Editing a minibinder against a META domain-containing protein

An arginine in a target loop stood out at this site, offering a partner backbone hydrogen bonds, a long side chain to lean on and a positive charge. The target was a META domain-containing protein from Acetobacteraceae, possibly just one domain of it, and the binder had 93 residues. All structures and binding outcomes here were predictions, with no measurements behind them.

Target sequence: MHAPRRAALAAILILPGLAQAMPSRPSDPPGAGVRAPFHVTSEETPRGAPWTVEEIAGRGVDDRPPVELVLLPEGRAGGTGGCNRFTGGYTLDGAALRFGALAATRMACAPALMEREQRFFAAMAEVRAWRIEHGRLLLTDAGGGVVLRLVR

Starting binder: MSRAERKLQELEEAIRLFREEFGEPDELEVGIPVESDESRQLNVVLRAPLDTPAEPGEPLGWLAVYVPFDTPEEREAFERYLRENAERIRRVR

Backbone model:
Amino acid sequence: MHAPRRAALAAILILPGLAQAMPSRPSDPPGAGVRAPFHVTSEETPRGAPWTVEEIAGRGVDDRPPVELVLLPEGRAGGTGGCNRFTGGYTLDGAALRFGALAATRMACAPALMEREQRFFAAMAEVRAWRIEHGRLLLTDAGGGVVLRLVR
Amino acid sequence: MSRAERKLQELEEAIRLFREEFGEPDELEVGIPVESDESRQLNVVLRAPLDTPAEPGEPLGWLAVYVPFDTPEEREAFERYLRENAERIRRVR
């Protein structure tokens, strides 16, 4: 006897609205001069300030609107795919980088933006490693192919 | 724990992070259409789509979860797991 315990169907979460619109714009005047007392060479890290995607699998991406990725120190990734906001987990171990499942809002945008966003999320699933070259963050797949190129 | 169960935990964790950032809705209705767009990724939509075509800036639904896999075989196995357990997971009338 397996009366299915129909779990409460009502687990769907109705989006109360996306409170975290995050405009990425330069709004401050050029600030103070150089002040980095730690110019001792430490390698740049992918964590911290947001990255803007400039290429997905070798195809250029304009920034209208931008596709953005941020890697927070507690293993949480977030950003925008250009249409929808997303969040999920990541692991970072040396040069190895992997994203877990990414949860995203489901808003409509122009079809080209939604297609670009799907390409972004598909590329995210392929990421296995990272490196930084000439100020770009390169995210690479298992074969070493660059699937995302980002600037900060 | 099986591979499929570990992937379900990944999906559930993404949902938890989403709820932390965007909150919970007051009312829930779940349909989980499982679509396979990529060989190593599954797009799991956790809410019934809207009935009418949406204009830009309007919602299409509540949540999509993009679940990654190391191999196409792993994705296919997880997709089967979801279909075989759909009533328990989906909680659809």

At the start, the binder's first helix lay near target Arg76 and Thr87. Its second strand and the preceding loop paired backbone to backbone with the target stretch from Leu102 to Ala108, which included that arginine, Arg106. Every edit was made in the binder.

Round 1. Phe18 to His, Arg40 to Val, Gln41 to Tyr and Gly57 to Val together lost to the starting design on predicted affinity. In the first helix, His18 gained a hydrogen bond to target Arg85 but left Thr105. The other edits, in loops and the first strand, removed a salt bridge to target Glu126 and hydrogen bonds to the Phe121 and Ala108 backbones. Binder Gly61 also lost its bond to target Arg106, and no single cause could be assigned.

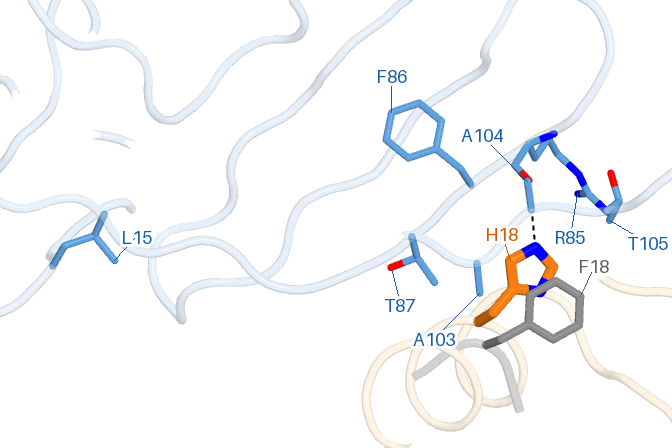
Phe18 to His, with the old side chain gray, the new one orange and target residues, including Arg85, Thr87 and Thr105, blue. Here and below, any dashes link polar atoms that lie close in one sampled model; the text goes by what most predictions agree on, which may be fewer bonds.

Round 2. Phe18 to Leu alone made the binder stick less tightly in the model. The ring had covered target Thr87, Ala103, Ala104 and Thr105, whereas leucine reached only Ala103. This patch seemed to need breadth as well as hydrophobicity.

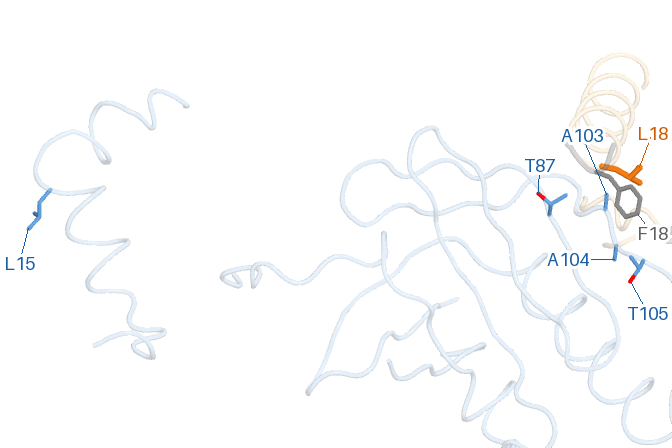
Phe18 to Leu beside target Thr87 and Ala103 to Thr105.

Round 3. Leu60 to Met left predicted binding no better or worse. This loop residue kept its backbone bond to target Arg106 and its packing from Arg106 to Ala108, and newly reached Met114. Elsewhere, binder Glu20 lost its salt bridge to target Arg76. Leu60 stayed.

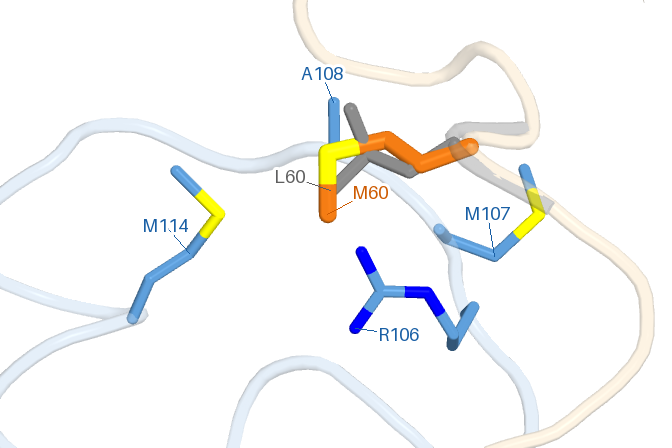
Leu60 to Met beside target Arg106, Met107, Ala108 and Met114.

Round 4. With Val45 to Gln, computed binding held steady. Valine, in the first strand, had rested against target Arg106, which glutamine only grazed. That contact appeared to matter little, and the edit was set aside.

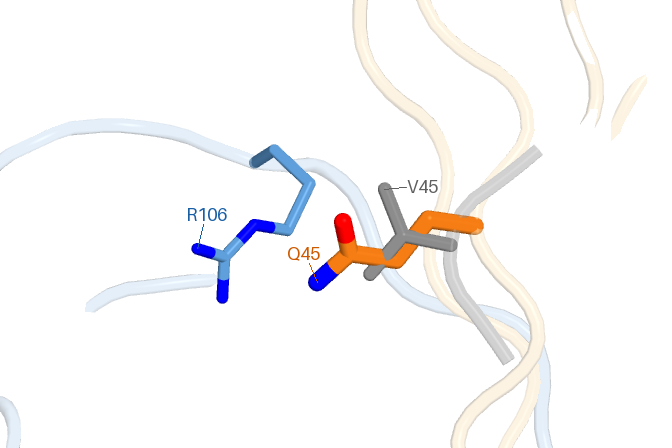
Val45 to Gln beside target Arg106.

Round 5. The Trp62 to Tyr variant tied on predicted affinity and was not kept. Either ring, in the second strand, merely brushed target Ala104 to Arg106, so there was probably little to lose.

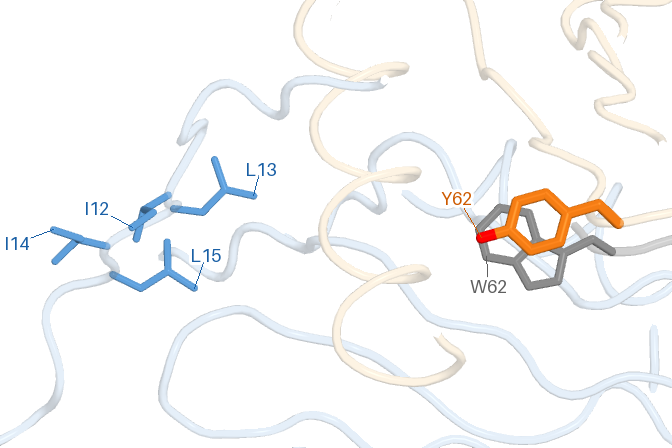
Trp62 to Tyr with target Ile12 to Leu15.

Round 6. Phe18 to Asp, Leu46 to Asn, Asp70 to Thr and Arg91 to Tyr loosened the predicted hold. Asp18 touched only target Ala103, and loop residue 70 gave up salt bridges to target Arg98 and Arg128. Positions 46 and 91 had no lasting target contact. The missing ring was a plausible cause, as in round 2, but was not isolated here.

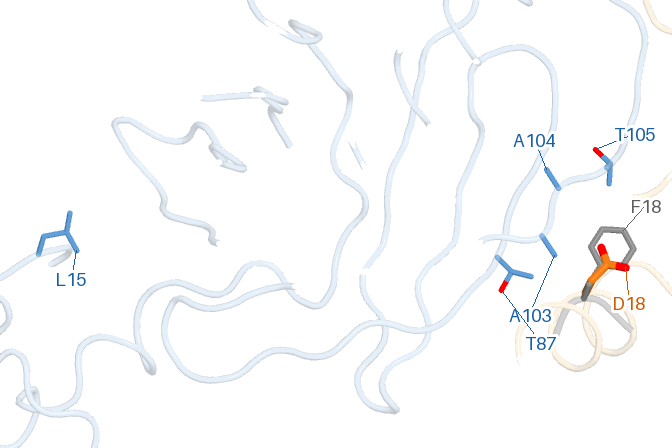
Phe18 to Asp beside target Thr87 and Ala103 to Thr105.

Round 7. In this model, Trp62 to Ile appeared to leave binding unchanged. Isoleucine skimmed the same target residues as tryptophan, suggesting that no ring was needed here. Trp62 remained.

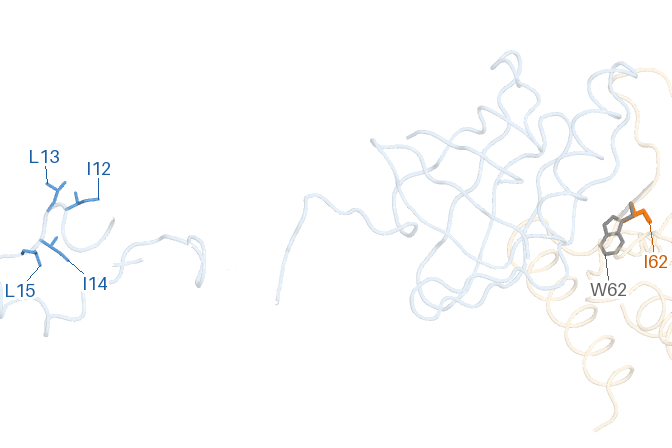
Trp62 to Ile with target Ile12 to Leu15.

Round 8. When Arg19 to Met, Arg40 to Asn, Arg47 to Tyr and Glu55 to Phe were introduced, predicted binding stayed level. Positions 19 and 47 did not engage the target, while Phe55, in a loop, settled against target Met107. The salt bridge to target Glu126 vanished, as did backbone bonds from binder Gly57 and Glu58 to target Ala108. These were either dispensable or offset, and the starting design stood.

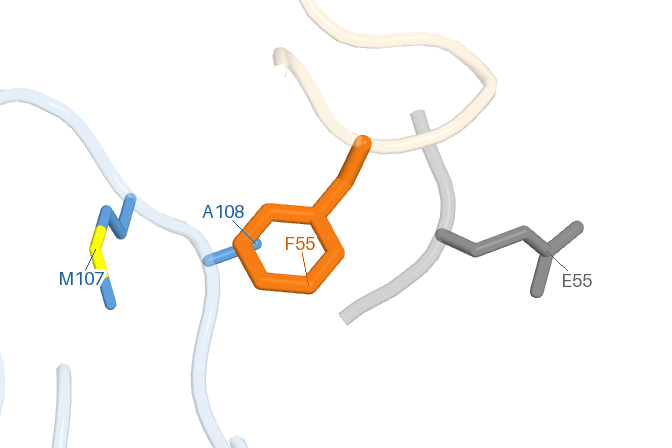
Glu55 to Phe near target Met107 and Ala108, with the old binder overlaid on the new pose.

Round 9. The Arg47 to Pro variant won on predicted affinity and became the best design so far. Arginine had made no lasting target contact, but the backbones of Pro47 and binder Leu60 each gained a hydrogen bond to target Arg106. Proline restricts the backbone and may have held this loop's carbonyl in a receptive position, which tyrosine had apparently not done in round 8.

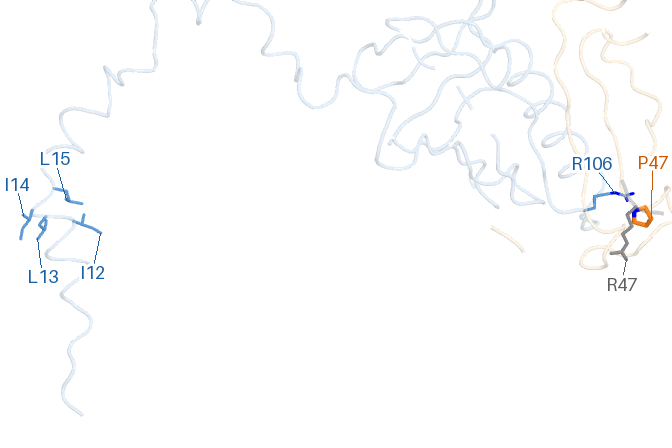
Arg47 to Pro with target Arg106 and Ile12 to Leu15.

Round 10. Arg6 to Glu, Arg40 to Gly, Leu60 to Asp and Tyr66 to His made the binder stick far less tightly in the model. Position 6 was out of contact, and Gly40 dropped the bridge to target Glu126. Asp60 traded its packing for a salt bridge to target Arg106, while binder Pro47 and Gly61 lost their bonds to that residue. His66, in the second strand, kept target Leu102 and Phe121 but lost Gln118. The new charge pair evidently could not offset the combined losses.

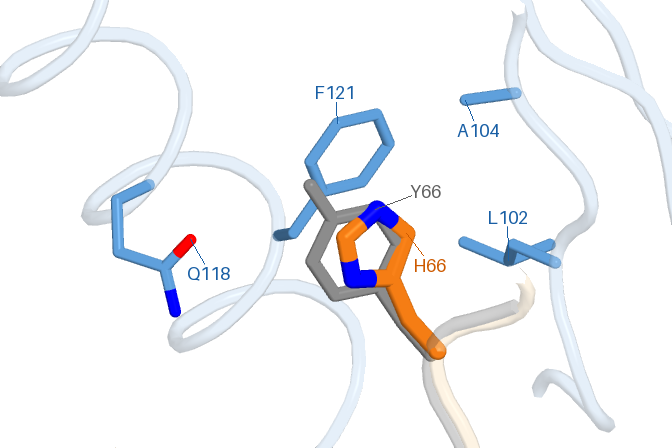
Tyr66 to His beside target Leu102, Gln118 and Phe121.

Round 11. Phe18 to Ile, Ala64 to Asp, Val65 to Ile and Pro68 to Phe left predicted binding much worse. Ile18 scarcely reached target Ala103. In the second strand, Asp64 added a salt bridge to target Arg106, Ile65 still met Ala103, and Phe68 moved from Gly100 and Ala101 toward Leu102 and Phe121. Binder Gln41 lost its hold on target Phe121 and Ala125, perhaps displaced by the new ring.

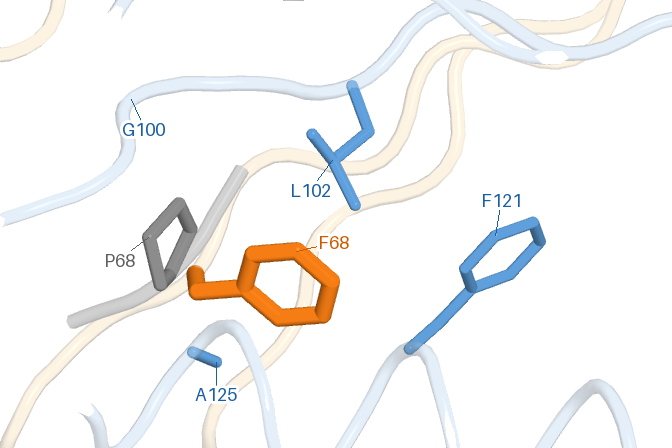
Pro68 to Phe near target Gly100, Leu102, Phe121 and Ala125, with the old binder overlaid on the new pose.

Round 12. With Phe18 to Leu, Gly61 to Ala, Val67 to Pro and Pro68 to Met, predicted binding declined steeply. The binder could not be placed reliably, so its new contacts were unknown. Proline lacks an amide hydrogen and may have disrupted the second strand at position 67, but the other edits all replaced established contact residues.

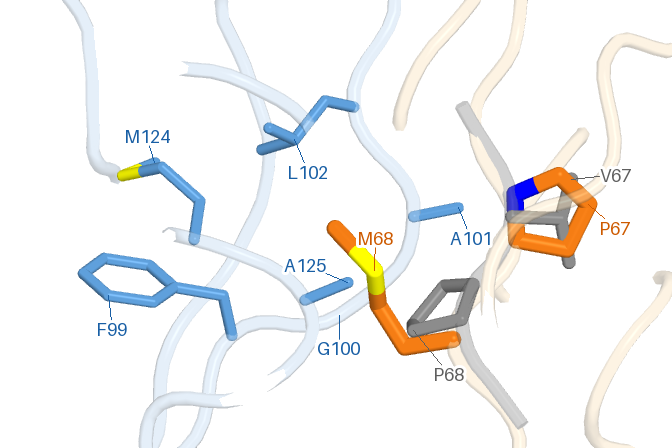
Pro68 to Met and Val67 to Pro near target Phe99 to Leu102 and Ala125.

Round 13. Leu50 to Pro, Leu60 to Ile, Leu63 to Ala and Arg91 to Glu beat the best design so far on predicted affinity, and all were carried forward. Ile60 retained the packing and backbone pairing, though it lost the extra bond to target Arg106. Position 63, in the second strand, remained marginal, and positions 50 and 91 stayed out of contact. The contacts did not explain the gain.

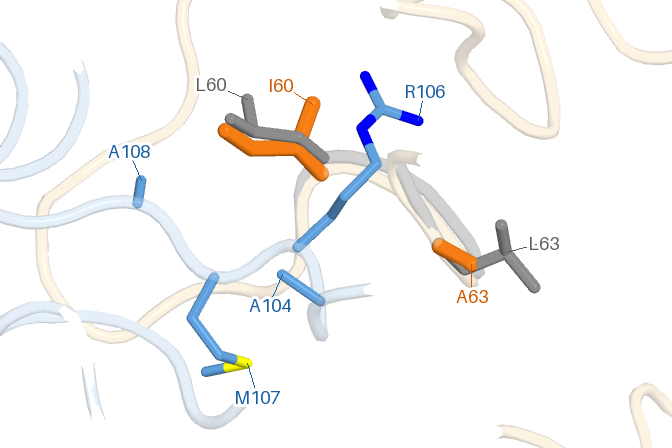
Leu60 to Ile and Leu63 to Ala near target Ala104 and Arg106 to Ala108, with the old binder overlaid on the new pose.

Round 14. After Ile89 to Leu, the binder was expected to stick just as before. This similar side chain in the second helix gave up only a faint touch on target Ala11. It was not adopted.

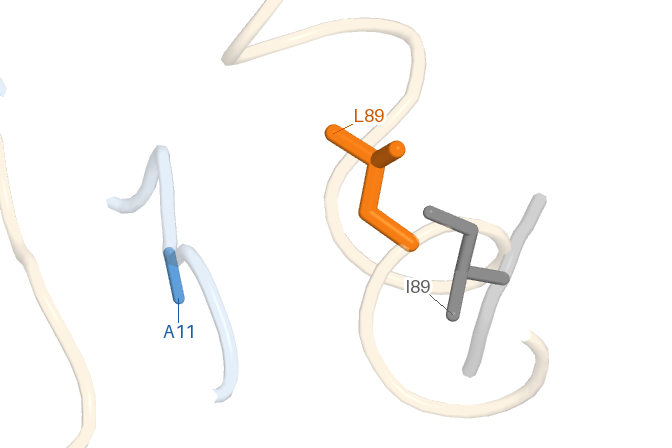
Ile89 to Leu near target Ala11, with the old binder overlaid on the new pose.

Round 15. In this model, Gly61 to Ala appeared to worsen binding. The loop lost this residue's backbone bond to target Arg106, and binder Val45 and Pro47 also let go of the arginine. Glycine probably allowed a conformation or close approach that a methyl group hindered.

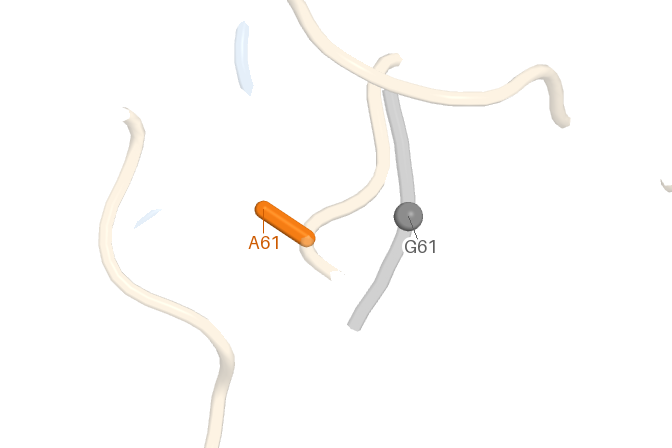
Gly61 to Ala, with no target residue near enough to draw.

Round 16. When Asp37 to Pro was introduced, computed binding declined. Neither residue engaged the target, yet the binder shifted, parting its Ile60 from target Ala108 and its Gly61 from Arg106. Stiffening this loop may have disturbed the interface from a distance.

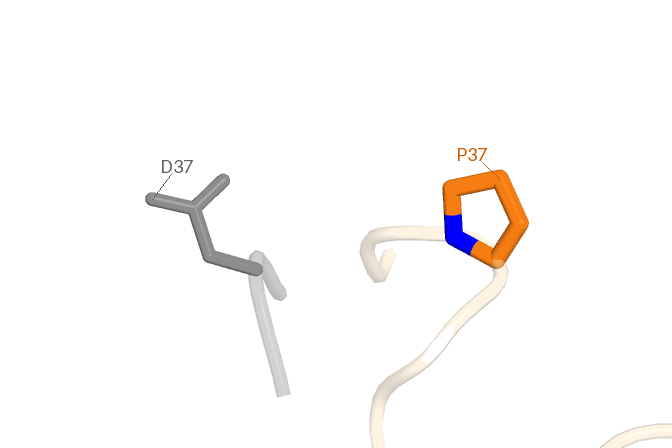
Asp37 to Pro, with no target residue near enough to draw.

Round 17. The Glu24 to Trp variant lost on predicted affinity. This loop position gave up a glancing contact with target Leu15 to Gly17, and binder Pro47 lost its bond to target Arg106. How those changes were linked was unclear.

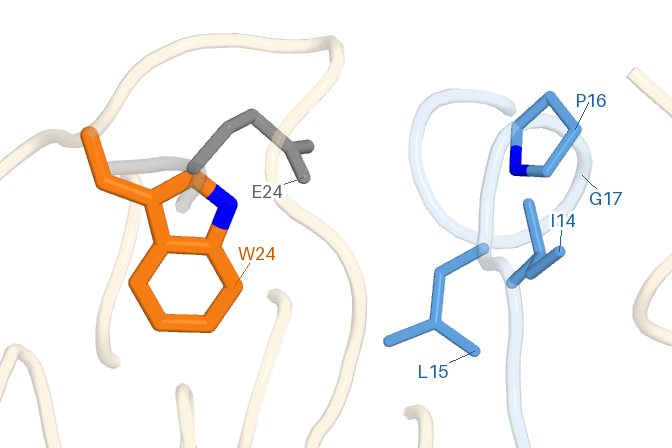
Glu24 to Trp with target Ile14 to Gly17.

Round 18. Put simply, Glu20 to Arg made the binder stick more tightly in the model, and it was kept. The first helix lost its salt bridge from this position to target Arg76, and Arg20 found no lasting partner. Binder Glu21, however, gained a hydrogen bond to target Thr87, so the benefit may have come from a reseated helix.

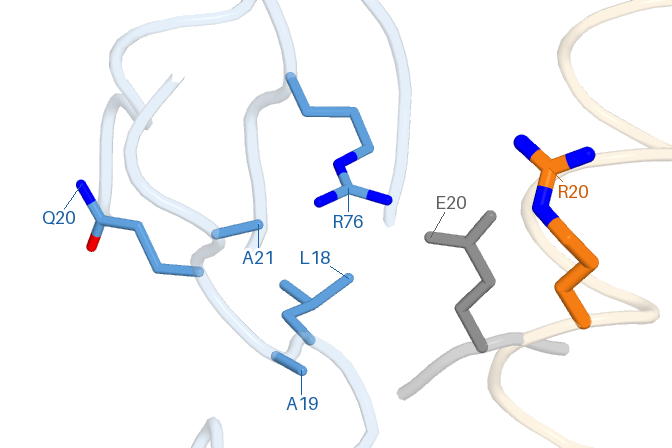
Glu20 to Arg with target Arg76 and Leu18 to Ala21.

The best design overall came from round 18 and combined Glu20 to Arg with the edits from rounds 9 and 13. It was predicted to bind far better than the start, with a confidently modelled interface.

Final binder: MSRAERKLQELEEAIRLFRREFGEPDELEVGIPVESDESRQLNVVLPAPPDTPAEPGEPIGWAAVYVPFDTPEEREAFERYLRENAERIREVR

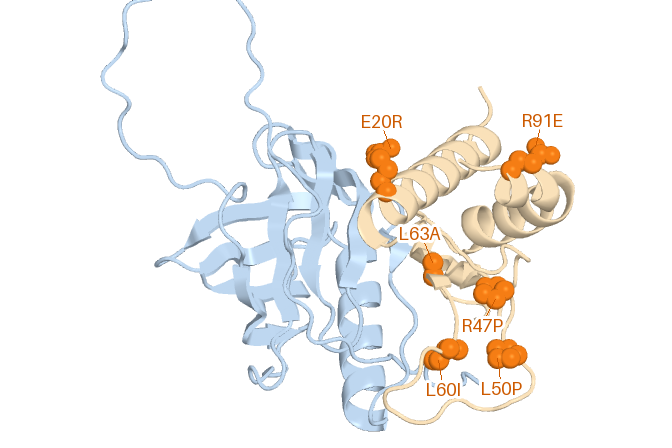
The final complex, with the target pale blue, the binder pale orange and side chains that differ from the start as orange spheres.

For this target, the predictions favored a binder whose backbone paired with target Leu102, Ala104 and Arg106. Around that arginine, they favored proline at binder position 47, a hydrophobic side chain at 60 and glycine at 61. They also favored a broad aromatic ring at binder position 18, covering target Thr87 and Ala103 to Thr105. Binder Gln41, Tyr66 and Pro68 held the surface around target Phe121 and Ala125, and Asp70 paired with target Arg98 and Arg128, though none was tested alone. Binder positions 45 and 62 tolerated the replacements tried.

The predictions argued against shrinking binder Phe18, enlarging Gly61, or placing proline at 37 or tryptophan at 24. Charge pairing was a poor guide: both variants that added a salt bridge to target Arg106 fared far worse, albeit with other edits, and giving up the bridge from position 20 to target Arg76 accompanied a predicted gain.